# Nanobody edits at a helical face of the anti-sigma F factor antagonist

Target, the anti-sigma F factor antagonist from Bacillota: MEIELKLVRKNLIVRLKGELDHHTASCFREEVEREFEKEIAQNLVLNLGELTFMDSSGLGVILGRYRRITEKGGKVVVTNMQPQVERLYSLSGLQKIIPHYRREEEALRNL

Starting nanobody: EVQLVESGGGVVQPGGSLRLSCVASRITSSLDFVAWYRQTPGNQRDWLATILDGYFTVYADSVKGRFTVSRDNAKNTVYLQMNSLRPEDTALYYCRDLTTPYWGQGTLVTVSS

Here is the predicted structure of the unmutated complex.
Amino acid sequence: MEIELKLVRKNLIVRLKGELDHHTASCFREEVEREFEKEIAQNLVLNLGELTFMDSSGLGVILGRYRRITEKGGKVVVTNMQPQVERLYSLSGLQKIIPHYRREEEALRNL
Amino acid sequence: EVQLVESGGGVVQPGGSLRLSCVASRITSSLDFVAWYRQTPGNQRDWLATILDGYFTVYADSVKGRFTVSRDNAKNTVYLQMNSLRPEDTALYYCRDLTTPYWGQGTLVTVSS
């Protein structure tokens, strides 16, 4: 799994490539936690456009980041999901808690 | 191949409680990714709650605080405990293993005075 990070004002944009599962979830968590510890980022924009696979561990780590960020008044949004990932996300109900958008620009307008 | 069977539905008065069961019809060591839904006639299935990895839980706002999902590994069963039931909770209730495309027949819950 490859992780790209970009800070735009208070928004940490995280772009994932590959798979988010029980093997890769801790790496994602640690990278995001490290950036939020700098106390500049408030919101998380999670771009899943190049994520080809996600399982329950992936959903769990996203939920964990959501809880931590919202406890401090921030927001979490997801963007660019491929159809197979989107189907899993929707069935799990997470879209009703963590909204998703088609593109990062659209997500940023709603933060 | 895992097929889940819902049970425990019935008729209950407003304010009452009911516990639904979601049982794997075949031997499986894992109900790690299960969600509960409900459906009223003419509507799509509404998501209610999800249990991840046997203990991470998330709830729809409409049921948070009233419904609790849990797992009993020994019985290979996921439960939905429903408290403080309201007439608008009347629906056909489903559980689904989110790793499969399968839906069961559901279990009917009727909340009426």

The site comprised target helix residues S56, L59, G60, L63, R67, L88, L91, S92, L94, K96 and I97, with D55 and G93 in loops. Numbering is sequential along each chain and follows no antibody scheme. All structures and binding effects here were model predictions, and experiments might show otherwise. Each step edited the best binder so far, called the reference.

## Around target L59 and L91

Step 1 made L52E in CDR2, where the leucine had rested against target L59. The predicted affinity declined from the reference. The variant could not be placed reliably, perhaps because a carboxylate is costly to bury beside a leucine.

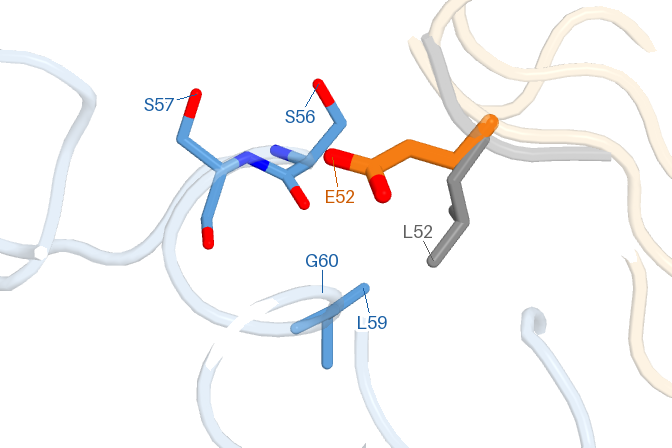
L52E laid onto the earlier pose near target S56, S57, L59 and G60, with the old side chain gray, the new one orange and target residues blue. Each close-up shows one of several predicted models, with close polar atoms joined by dashes; the text goes by what most predictions agree on, which may be fewer bonds.

Step 2 made A35Y in CDR1, at an alanine with no consistent target contact. In the model, the variant seemed to bind less strongly than the reference. No dependable pose emerged; the large ring may have crowded its neighbours.

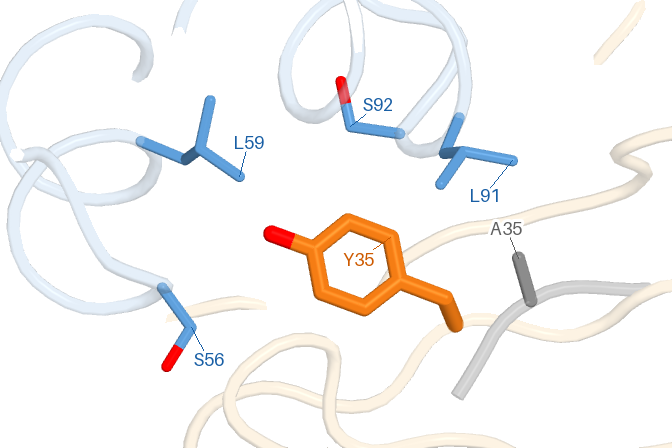
A35Y with target S56, L59, L91 and S92.

Step 3 made L98E in CDR3, where the leucine had lain against target L91 and S92. Bearing this substitution, the binder was predicted to bind less strongly. Its placement was uncertain, and charge probably suited the surface around target L91 poorly.

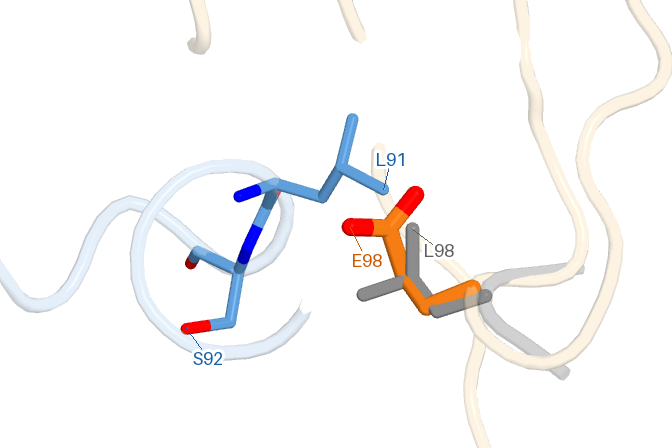
L98E laid onto the earlier pose, with target L91 and S92.

## The S56 and I97 flanks

Step 4 made T99D in CDR3, whose threonine had formed no lasting contact. The sequence containing T99D bound more tightly in the prediction and became the reference. The aspartate sat against target S56, hydrogen-bonding to its side chain and backbone, which likely supplied a polar anchor. The pose also shifted: binder W103 reached target L91, while binder F33 left target L59 and L88, and binder L52 left target L59.

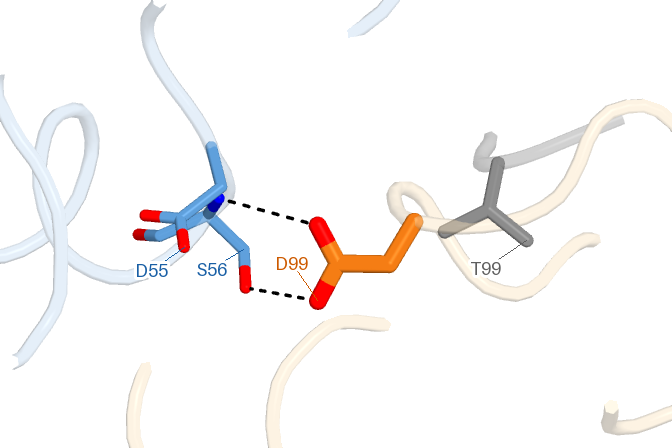
T99D with target D55 and S56.

Step 5 made V58P in CDR2, where valine had only grazed target I97. The computed affinity improved, and the edit was kept. Proline packed against target L63 and I97, suggesting that fuller nonpolar contact helped. Binder L52 also regained target L59, and binder Y55 met target G60 and G64.

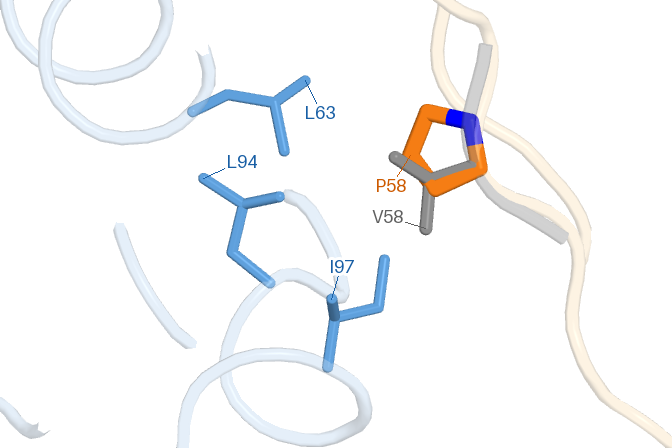
V58P with target L63, L94 and I97.

## Loop positions 29, 52 and 98

Step 6 made L52I+L98D, replacing the leucines that touched target L59 and target L91 and S92, respectively. The modelled variant appeared to bind far less strongly than the reference. It had no trustworthy pose. The aspartate recalled the acidic edit of step 3, but the two edits' effects could not be separated.

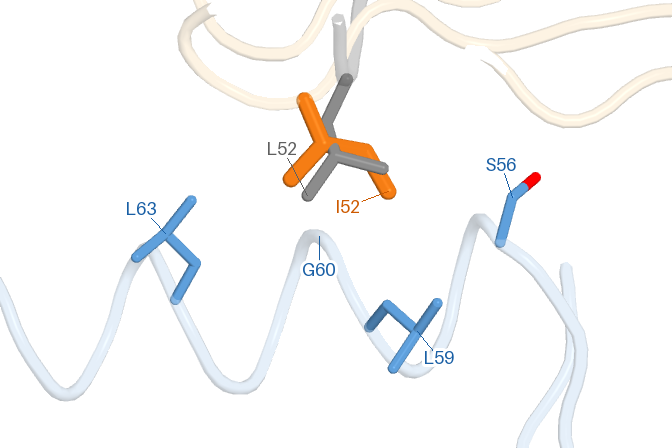
L52I with target S56, L59, G60 and L63.

Step 7 made L98I, again replacing the leucine beside target L91 and S92. With this substitution, the binder was expected to bind much less strongly. Isoleucine touched target S56 instead, and binder L52 lost target L59. Branching closer to the backbone probably spoiled the fit, despite similar size and hydrophobicity.

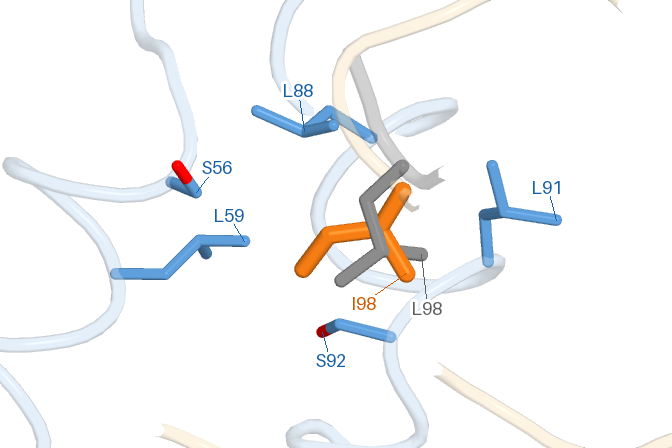
L98I with target S56, L59, L88, L91 and S92.

Step 8 made S29K+L52F; the CDR1 serine had no regular target partner, and the leucine lay on target L59. The sequence containing both was predicted to bind more tightly and became the reference. Binder K29 also lacked a steady partner, whereas F52 spanned target L59, L63 and L94, and binder L98 added target S56. The ring's wider hydrophobic coverage was a plausible cause, although neither edit was tested alone.

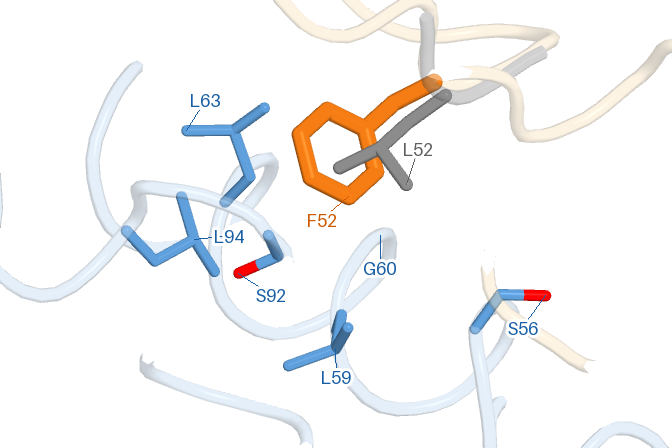
L52F with target S56, L59, G60, L63, S92 and L94.

## The edges of the site

Step 9 made Y55R in CDR2, where tyrosine had covered target G60, V61 and G64. Predicted affinity fell below that of the reference. Arginine merely brushed target R67, binder F56 lost target Y66, and binder L98 lost target S56. The edit likely traded a ring suited to flat, glycine-rich helix surface for an approach between like charges.

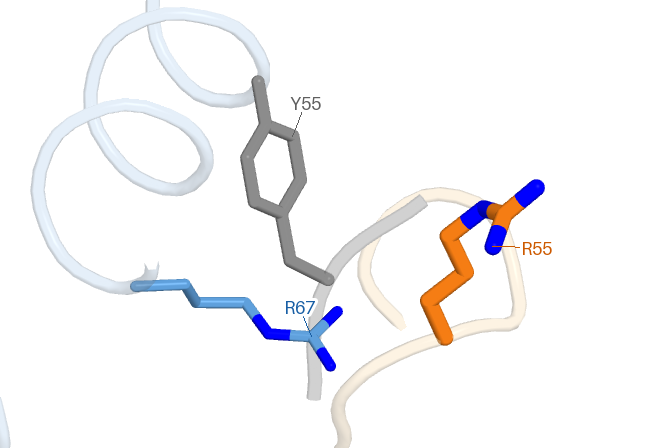
Y55R with target R67, the old binder laid onto the new pose.

Step 10 made P58I, replacing the proline that rested on target I97. The variant seemed, by computation, to bind more strongly and was carried forward. Isoleucine contacted target G93 and I97, perhaps filling this edge better than valine or proline. Binder D61 gained a salt bridge with target K96, and binder F33 reached target G60. Binder Y55 exchanged target G60 and G64 for a hydrogen bond to target R67, while binder F52 lost target L59.

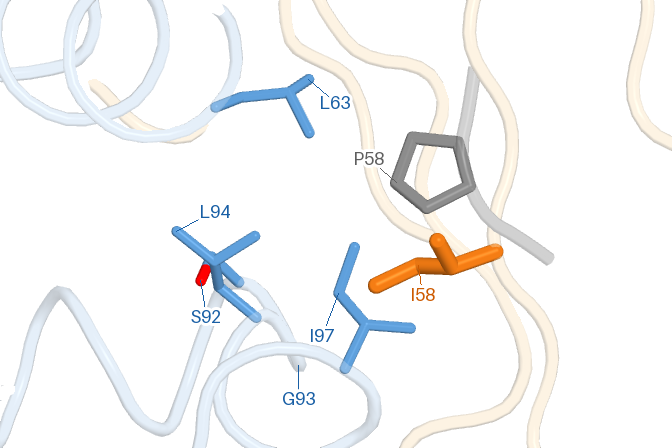
P58I with target L63, S92, G93, L94 and I97.

Step 11 made D99L, replacing the aspartate hydrogen-bonded to target S56. Bearing leucine, the binder had far weaker predicted binding. It still touched target S56 but formed no hydrogen bonds there, suggesting that those bonds mattered more than contact alone.

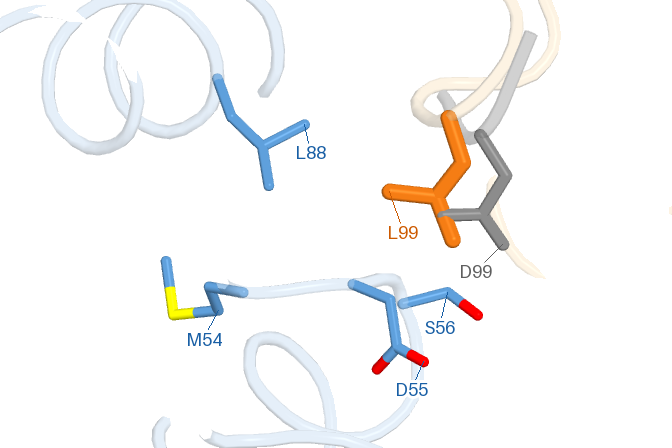
D99L with target M54, D55, S56 and L88.

## Around target S92

Step 12 made T50V+F56L in CDR2. The threonine had hydrogen-bonded to the backbone of target S92, and the phenylalanine had lain across target L63, R67 and I97. The sequence containing both bound much more loosely in the model. Valine scarcely reached target S92, and leucine kept target L63 and R67 but not I97. Neighbouring contacts rearranged, and binder Y55 lost its bond to target R67. Either the missing hydroxyl or the missing ring could have been responsible.

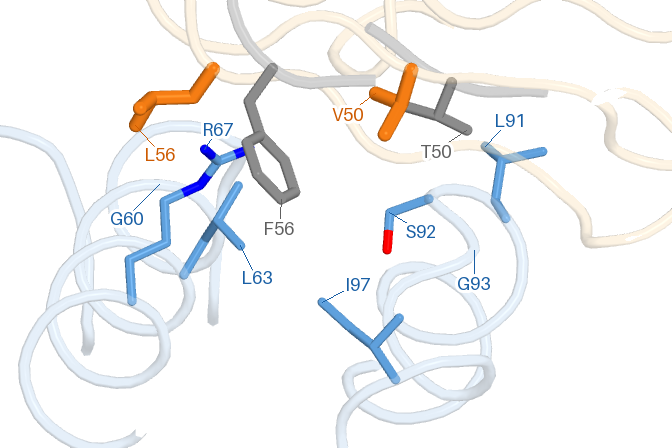
T50V+F56L with target G60, L63, R67, L91, S92, G93 and I97.

Step 13 made T50Q, changing only the threonine bonded to target S92. Computed affinity declined sharply from the reference. Glutamine made only marginal contact with target S92, and the salt bridge from binder D61 to target K96 disappeared. Polarity alone seemed insufficient; the backbone bond probably required a short, well-placed donor.

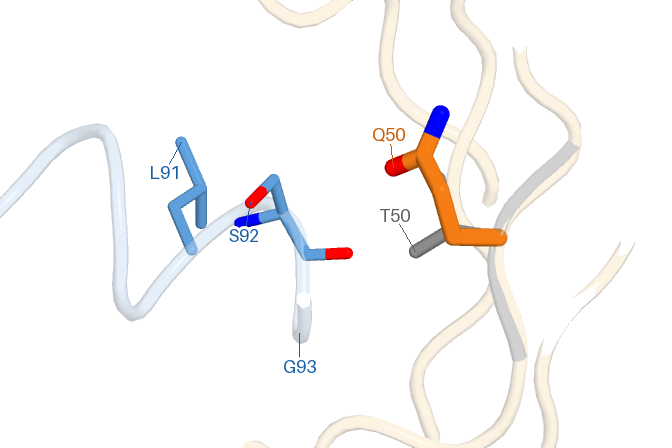
T50Q with target L91, S92 and G93.

Step 14 made F52M+L98Y. The phenylalanine had contacted target L63, S92 and L94, and the leucine target L91 and S92. The variant appeared to bind far less strongly in the prediction. No reliable pose was found, so neither ring loss at 52 nor added bulk at 98 could be singled out.

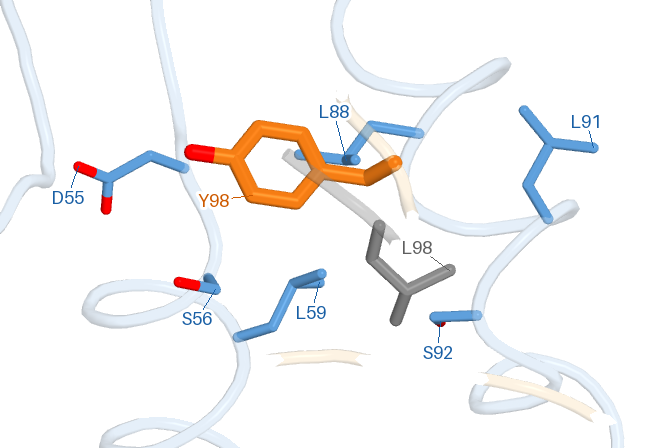
L98Y with target D55, S56, L59, L88, L91 and S92.

Step 15 made L98T, at the same leucine against target L91 and S92. Carrying threonine, the binder was predicted to bind much less strongly. The new residue only skimmed target L88 and L91, although binder T50 gained packing against target S92. A shorter, more polar side chain, branched like isoleucine, presumably could not reproduce leucine's fit.

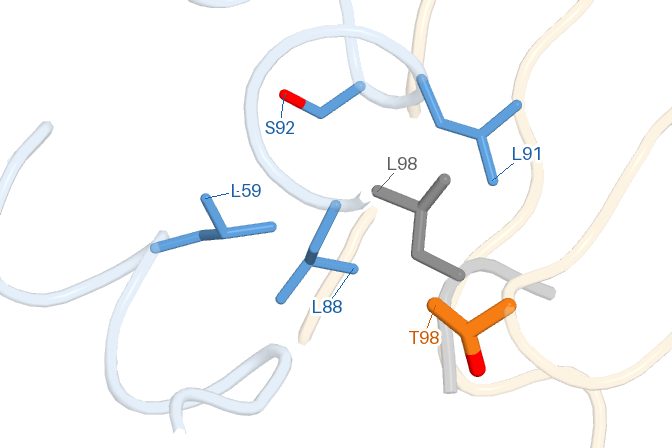
L98T with target L59, L88, L91 and S92.

Step 16 made F52W, replacing the ring set against target L63, S92 and L94. The sequence containing F52W was computed to bind far more loosely. Tryptophan kept those partners and added target L59, so the contacts did not explain the loss. The larger ring may have fitted with strain.

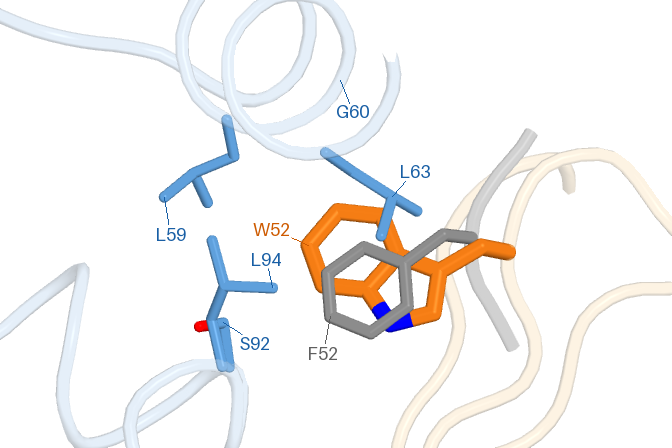
F52W with target L59, G60, L63, S92 and L94.

## What the target favored

The best design came from step 10 and carried S29K+L52F+V58I+T99D relative to the start. Its predicted binding was far better than the starting nanobody's, and its interface was modelled with confidence.

Best design: EVQLVESGGGVVQPGGSLRLSCVASRITKSLDFVAWYRQTPGNQRDWLATIFDGYFTIYADSVKGRFTVSRDNAKNTVYLQMNSLRPEDTALYYCRDLDTPYWGQGTLVTVSS

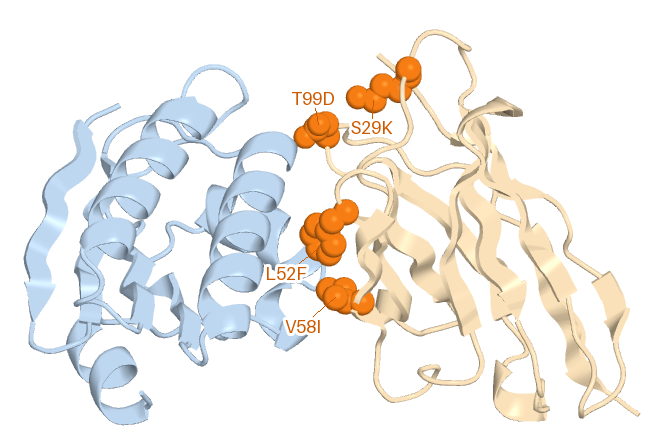
The whole final complex, with the target pale blue, the binder pale orange and side chains differing from the start as orange spheres.

The predictions favored closely fitted hydrophobic side chains flanked by specific polar contacts. On the binder, that meant leucine at 98 against target L91 and S92, isoleucine at 58 against target G93 and I97, and probably phenylalanine at 52 against target L63 and L94. They also favored aspartate at 99 for target S56, threonine at 50 for the target S92 backbone, and tyrosine over arginine at 55 near target R67. Binder F33, Y37, W47, F56, D61, R96 and W103 added contacts but were never varied individually.

The predictions argued against acidic residues at 52 or 98, β-branched residues at 98, tyrosine at 35, tryptophan at 52, and edits that gave up the hydrogen bonds at 50 or 99.